# Side-chain replacements in a minibinder against a phage coil-containing protein

The target was a coil-containing protein from an unclassified member of the Caudoviricetes, the tailed phages. Its site comprised a short loop with accessible backbone and neighbouring helices bearing hydrophobic patches bordered by charged residues.

Target sequence: MNTIQSLVSEFQTEHAHQFTPAQRIELLRTMIDKYGYDKVMVATGYKISTLNMVMRDTTVALSDERIRQAVYVFNKLEK

Starting minibinder: SKEEIIEKLKKIFKEVVKKNIKDPDKAYEEFEKEKEKIVKEDPEAKEVFFESLVEIMLDLEDQGIDEDDPFYQLIRLLAAAVFIQSELAKQQ

Predicted complex (target, then binder):
Amino acid sequence: MNTIQSLVSEFQTEHAHQFTPAQRIELLRTMIDKYGYDKVMVATGYKISTLNMVMRDTTVALSDERIRQAVYVFNKLEK
Amino acid sequence: SKEEIIEKLKKIFKEVVKKNIKDPDKAYEEFEKEKEKIVKEDPEAKEVFFESLVEIMLDLEDQGIDEDDPFYQLIRLLAAAVFIQSELAKQQ
């Protein structure tokens, strides 16, 4: 079970206000897998080169704010 | 053609953002007015609004833009609005 709402719910039972670096990577990869690069580029504001790097390398530093913006966008669509 | 429509839209949308870069709320207002004008003249154009905005973003990346550049981010926010509006319309 791999939906963005499921991951957000799981992560937030542990830490109410901010995702950890590892959680940000997992959420971003899940969104890319589910929605594709174009939509995630738009939802996060990251460049496509940044998204490609994240898919290859788990050490990329990601902004909590940008990940939360993307979660907001895609949560509007999951009804 | 689709490519001609996209190139026309890219020019229009870049100009809207450029003129309103210091006032994002006004940029949204002008963008929405421009979309209405375009759709009235060519209803087919609405099907490529999102693609046109994404192409602007990709072109800007090829030109070396920083991810935090206000122009890049405002184009991206317009694309997000188009995407959300389109997806919500499908749920109806």

The binder's third and fourth helices and their connecting loop faced target residues Asp38 to Thr50 and Arg66 to Leu77. All structures and binding effects described here were inferred by computation, not observed experimentally. Each mutant was made from the running best, initially the starting design.

## 1. R76T and Q91M

With R76T and Q91M, both in helix 4, predicted binding was looser than for the running best. Binder Arg76 had hydrogen-bonded to target Gln69 and the backbone of Val42 and Ala43, whereas threonine only rested against Val42. Binder Met91 traded a backbone hydrogen bond to target Leu77 for nonpolar contact. Either loss could have mattered.

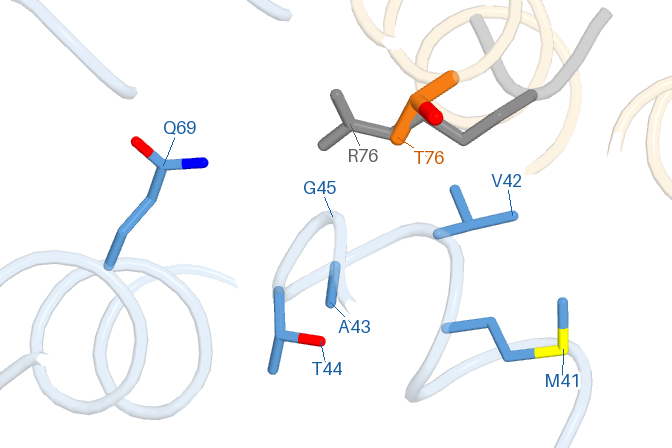
R76T near target Val42, Ala43 and Gln69, with the old side chain gray, the new one orange and target residues blue. Only one of the repeated predictions is pictured each time, with dashes for its possible hydrogen bonds; only those that persist from model to model count as bonds in the text.

## 2. R76L and F83Q

Carrying R76L and F83Q, the binder was predicted to be far weaker than the running best. No reliable complex emerged. Leucine could not supply arginine's side-chain hydrogen bonds, and glutamine removed a helix 4 ring that had lain against target Lys39, Phe74 and Leu77, so both were plausible causes.

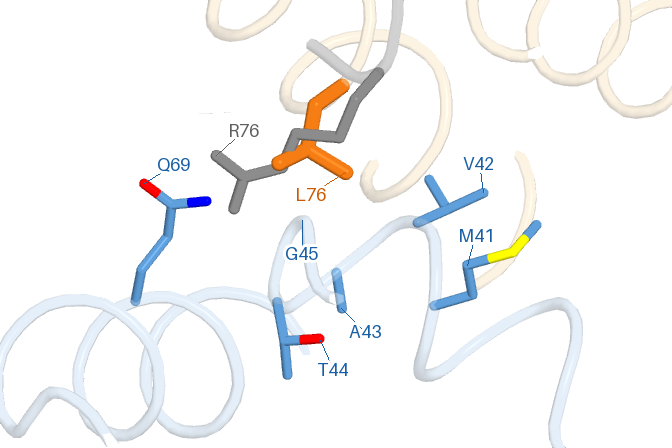
R76L beside target Val42, Ala43, Gly45 and Gln69.

## 3. R76Q and A80L

With R76Q and A80L, predicted binding went up, and this mutant became the running best. Binder Gln76 kept the backbone hydrogen bond to target Val42, giving up those to Ala43 and Gln69. One turn along, binder Ala80 had only grazed target Val42, whereas leucine engaged both Val42 and Val73.

Binder Asp66 also gained a salt bridge to target Lys47, while binder Ile65 and Gln73 lost hydrogen bonds. Better hydrophobic filling may have outweighed the losses, but neither replacement was tested alone.

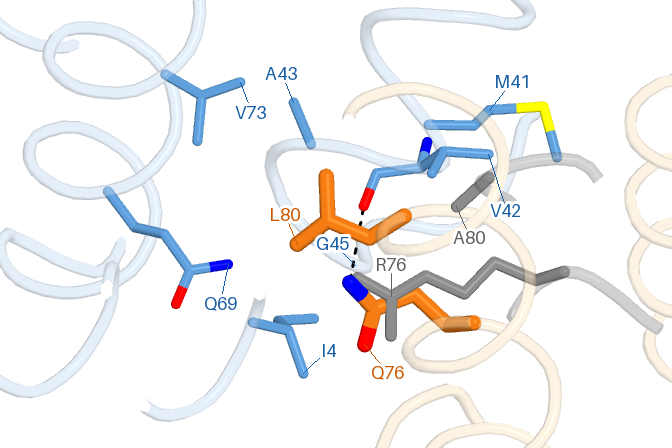
R76Q and A80L with target Val42, Gly45, Gln69 and Val73.

## 4. E67V and Q91N

Following E67V and Q91N, the modelled complex showed impaired binding. Glu67, in the binder's loop, had contacted target Tyr46 and hydrogen-bonded to Thr50 and the Lys47 backbone; valine merely leaned on Lys47. The shorter binder Asn91 lost the bond to target Leu77. Despite some new contacts elsewhere, losing these polar anchors probably hurt.

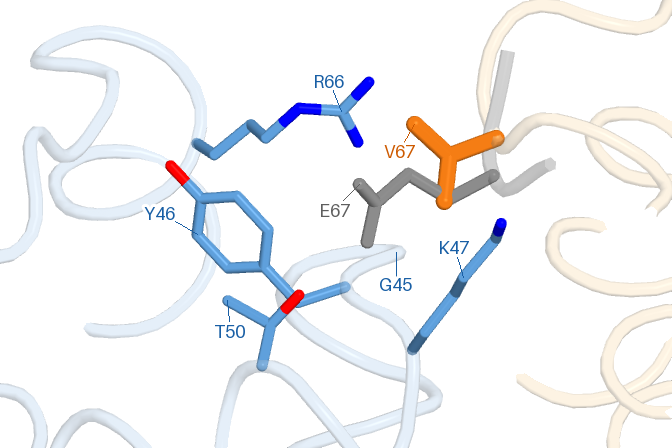
E67V beside target Tyr46, Lys47, Thr50 and Arg66.

## 5. V54H and E67K

The mutant with V54H and E67K was predicted to bind far more loosely than the running best, and its placement was uncertain. Val54, in binder helix 3, had touched target Asp38. Histidine added bulk there, while lysine removed a hydrogen-bond acceptor and may have been repelled by target Lys47 and Arg66.

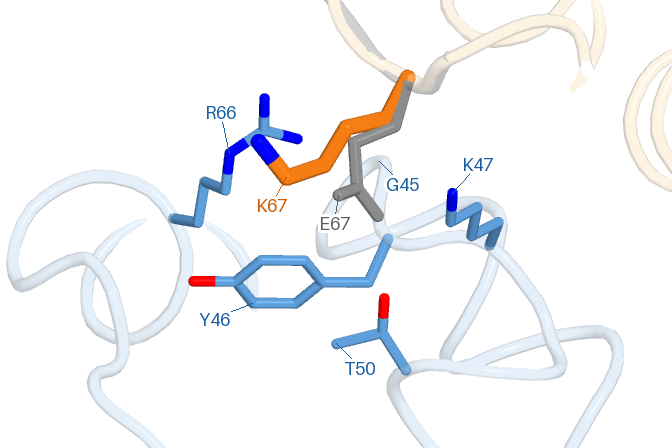
E67K, laid onto the earlier design's pose, near target Lys47, Thr50 and Arg66.

## 6. E61R and A81D

Carrying E61R and A81D, the design was expected to be a much weaker binder. Its position on the target was unresolved. Glu61, in binder helix 3, had hydrogen-bonded to target Ile48 and Ser49 beside Lys47, a setting probably unsuited to arginine. Binder Ala81 had lacked a stable target contact, but a charge there might have destabilized helix 4.

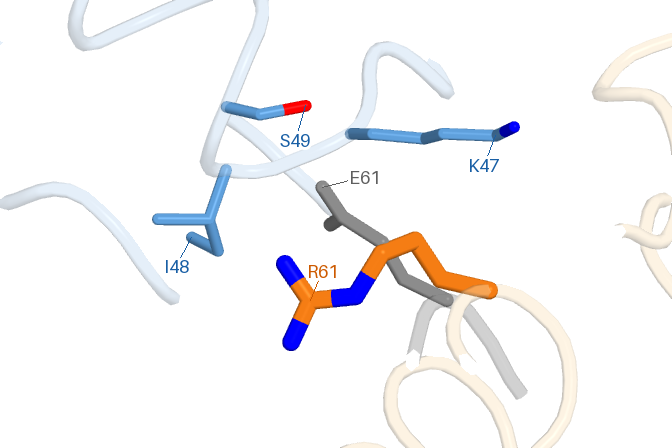
E61R with target Lys47, Ile48 and Ser49.

## 7. V54Y and M57F

With V54Y and M57F, computed binding dropped sharply. Binder Val54 and Met57 had seated helix 3 against target Asp38, Met41 and Val42. Two rigid rings may have overcrowded this surface, although there was no dependable model of the complex to confirm it.

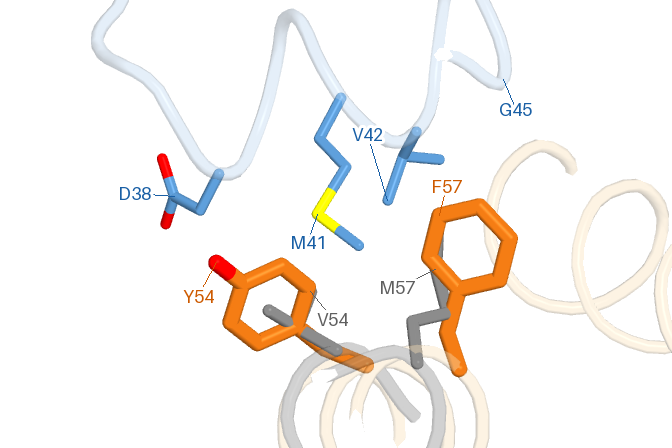
V54Y and M57F near target Asp38, Met41 and Val42.

## 8. E61Q and Y72H

Following E61Q and Y72H, predicted binding was essentially unchanged, and the running best was retained. Binder Gln61 kept the backbone hydrogen bond to target Ile48 but lost those to Ser49. In binder helix 4, Tyr72 had bonded to the target Tyr46 backbone, whereas histidine only brushed Gly45. Neither that bond nor the charge at binder position 61 appeared indispensable.

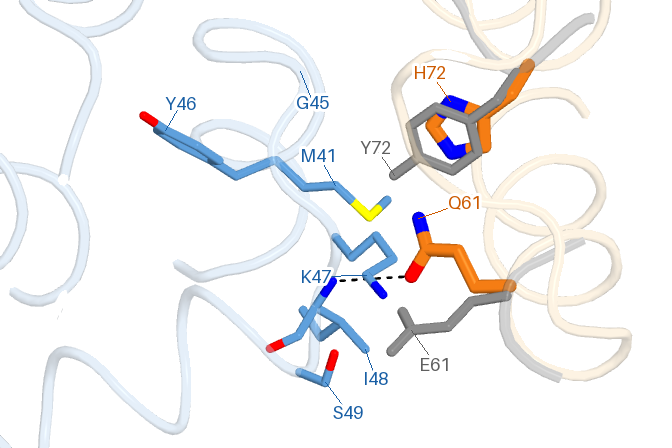
E61Q and Y72H alongside target Gly45 through Ser49.

## 9. V48L and F83Y

The mutant with V48L and F83Y was predicted to bind more tightly and became the running best. Position 48, in binder helix 3, made no lasting target contact before or after. Binder Tyr83 met target Lys39, Phe74 and Leu77, just as phenylalanine had. The contacts therefore did not explain the gain.

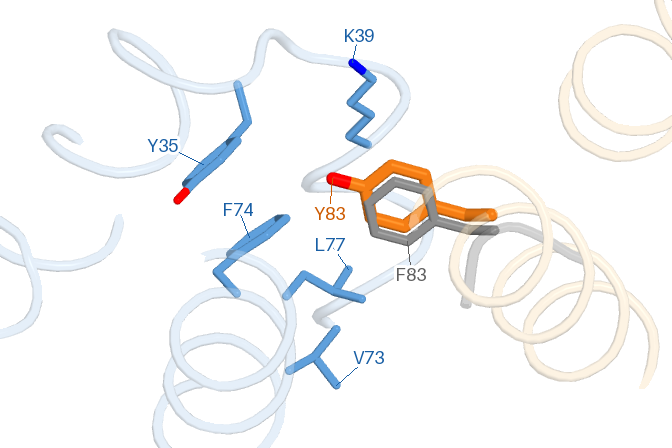
F83Y among target Tyr35, Lys39, Phe74 and Leu77.

## 10. F50L and Y72W

Carrying F50L and Y72W, the binder had about the same predicted strength as the running best, and neither replacement was kept. In binder helix 3, leucine forfeited Phe50's contacts with target Asp38, Lys39 and Val42. Binder Trp72 spread across target Met41, Gly45 and Lys47, moving its backbone hydrogen bond from Tyr46 to Gly45. Gain and loss may have cancelled.

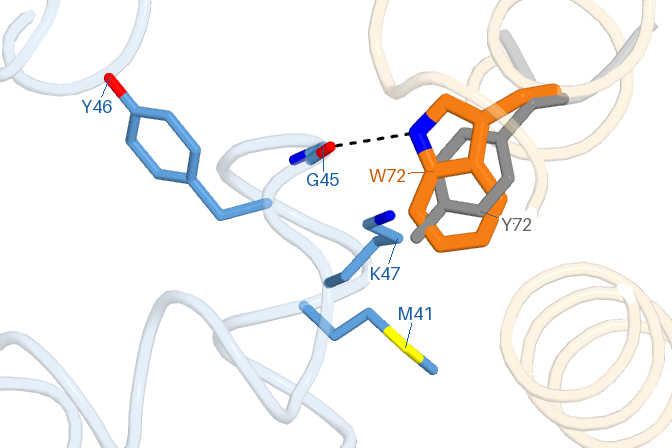
Y72W with target Met41, Gly45, Tyr46 and Lys47.

## 11. F50L and E67R

With F50L and E67R, predicted binding fell steeply. Binder Leu50 scarcely reached target Val42. Binder Arg67 lost glutamate's hydrogen bonds and brought positive charge close to target Arg66, whose salt bridge with binder Asp68 disappeared. Repulsion was a likely contributor, although F50L also lacked any compensation from Y72W here.

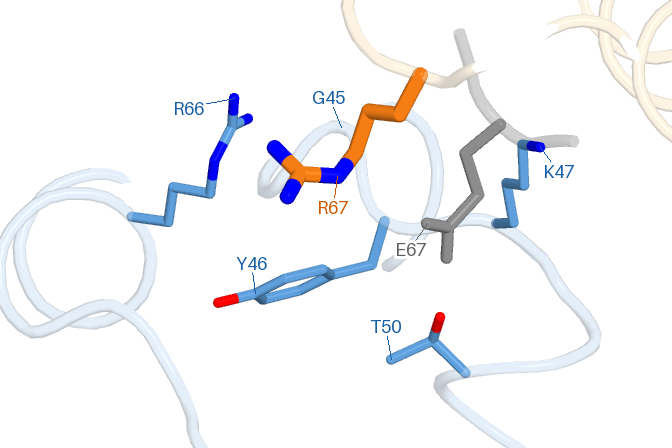
E67R near target Tyr46, Lys47, Thr50 and Arg66.

## 12. M57N and Y83D

Following M57N and Y83D, the modelled complex showed severely impaired binding. Binder Met57 had covered target Met41 and Val42, but asparagine only skimmed Met41. Binder Asp83 lost contact with target Phe74 and Leu77. New salt bridges from binder Asp83 and Glu87 to target Lys39 apparently could not make up for the missing hydrophobic contact.

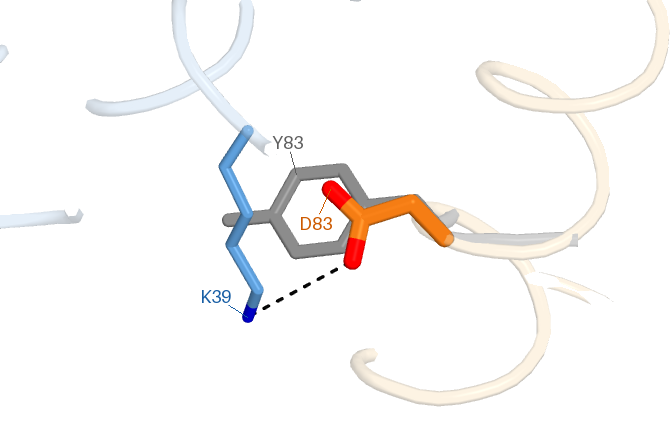
Y83D beside target Lys39, with the old binder laid onto the new pose.

## 13. F50D and L58V

F50D with L58V gave far looser predicted binding than the running best. Binder Phe50 had rested on target Asp38, Lys39 and Val42, and binder Leu58 on target Met41 and Ile48. Neither new residue held a consistent contact. Valine was probably too short, and aspartate poorly matched to a partly nonpolar patch containing another acid.

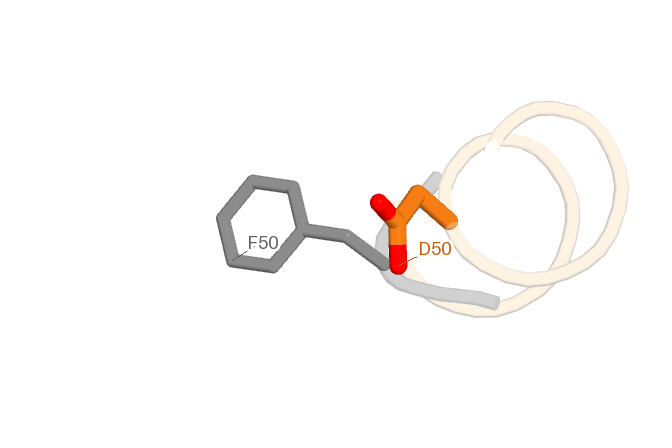
F50D, with the old binder laid onto the new pose and no target residue close enough to draw.

## 14. Y72F and I84F

Carrying Y72F and I84F, the binder was predicted to be weaker than the running best. Lacking a hydroxyl, binder Phe72 lost the bond to target Tyr46 and lay against Lys47. In helix 4, binder Phe84 kept target Leu77 but exchanged Val73 for Lys76. Because mutant 8 had tolerated losing the same bond, the bulkier residue 84 was a plausible but unproven cause.

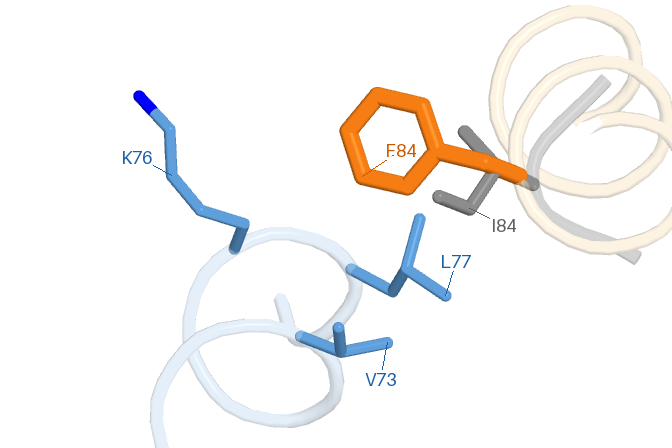
I84F with target Val73, Lys76 and Leu77.

## 15. Q76W and I84V

With Q76W and I84V, computed binding went down greatly. Binder Trp76 preserved glutamine's contacts, including the hydrogen bond, while binder Val84 left target Val73 and touched Leu7 and Leu77. Binder Glu67 lost target Tyr46 and Thr50 and took over the Arg66 salt bridge from binder Asp68. These distant changes suggested that the binder had shifted, perhaps to accommodate tryptophan.

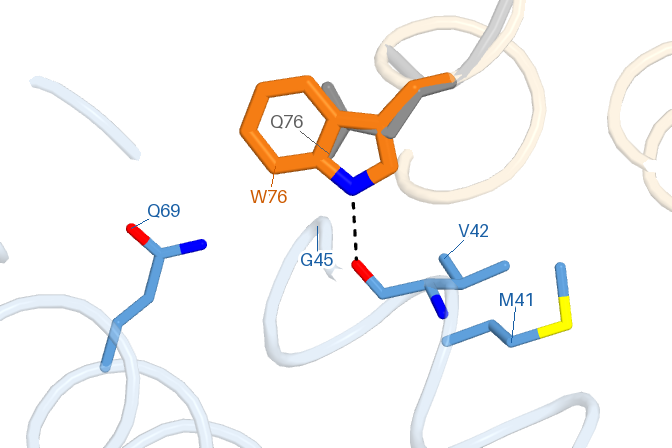
Q76W near target Val42, Gly45 and Gln69, with the old binder laid onto the new pose.

## 16. M57Y and E67Y

Following M57Y and E67Y, the complex showed much poorer predicted binding. Binder Tyr57 lost target Val42 but gained backbone hydrogen bonds to Gly45 and Tyr46. Binder Tyr67 only lay against target Lys47, and the polar links from binder Asp68 and Tyr72 vanished. The new bonds seemingly did not offset the disruption around the binder's loop.

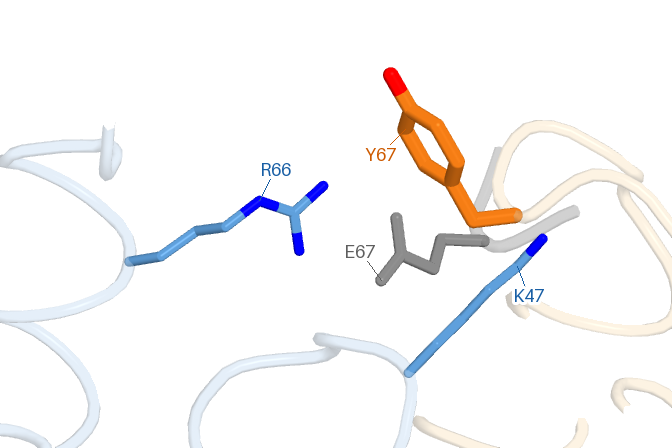
E67Y near target Lys47 and Arg66, with the old binder laid onto the new pose.

## The final design and what the target wants

The overall best was mutant 9, carrying V48L, R76Q, A80L and F83Y. Its interface was confidently modelled, and its predicted binding was far better than that of the starting design.

Final sequence: SKEEIIEKLKKIFKEVVKKNIKDPDKAYEEFEKEKEKIVKEDPEAKELFFESLVEIMLDLEDQGIDEDDPFYQLIQLLALAVYIQSELAKQQ

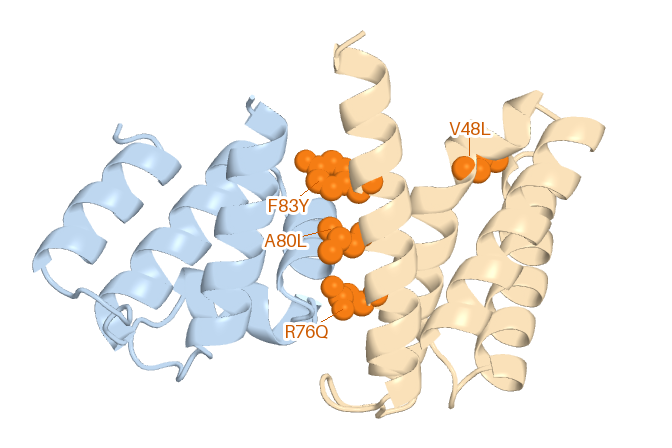
The final complex, with the target pale blue, the binder pale orange and side chains that differ from the start as orange spheres.

Because replacements came in pairs, preferences at single positions remained inferences. The predictions favored hydrophobic cover of target Met41, Val42 and Ile48 by binder Phe50, Met57 and Leu58, with a compact Val54 alongside. On helix 4, they favored Leu80 spanning target Val42 and Val73, an aromatic residue 83 against target Phe74 and Leu77, and Ile84 over target Val73 and Leu77.

Around the target's loop, they favored hydrogen-bonding binder side chains: glutamate or glutamine at 61, glutamine at 76, and especially glutamate at 67, with Asp68 pairing with target Arg66. Binder Gln91 supplied a further backbone bond at the far end, while position 72 tolerated histidine or tryptophan in the pairs tested.

The predictions disfavored positive charge at binder positions 61 and 67, aromatic rings at 54 and 57, threonine, leucine or tryptophan at 76, and small polar residues in place of the hydrophobic contacts at 50, 57 and 83, even where a salt bridge was gained.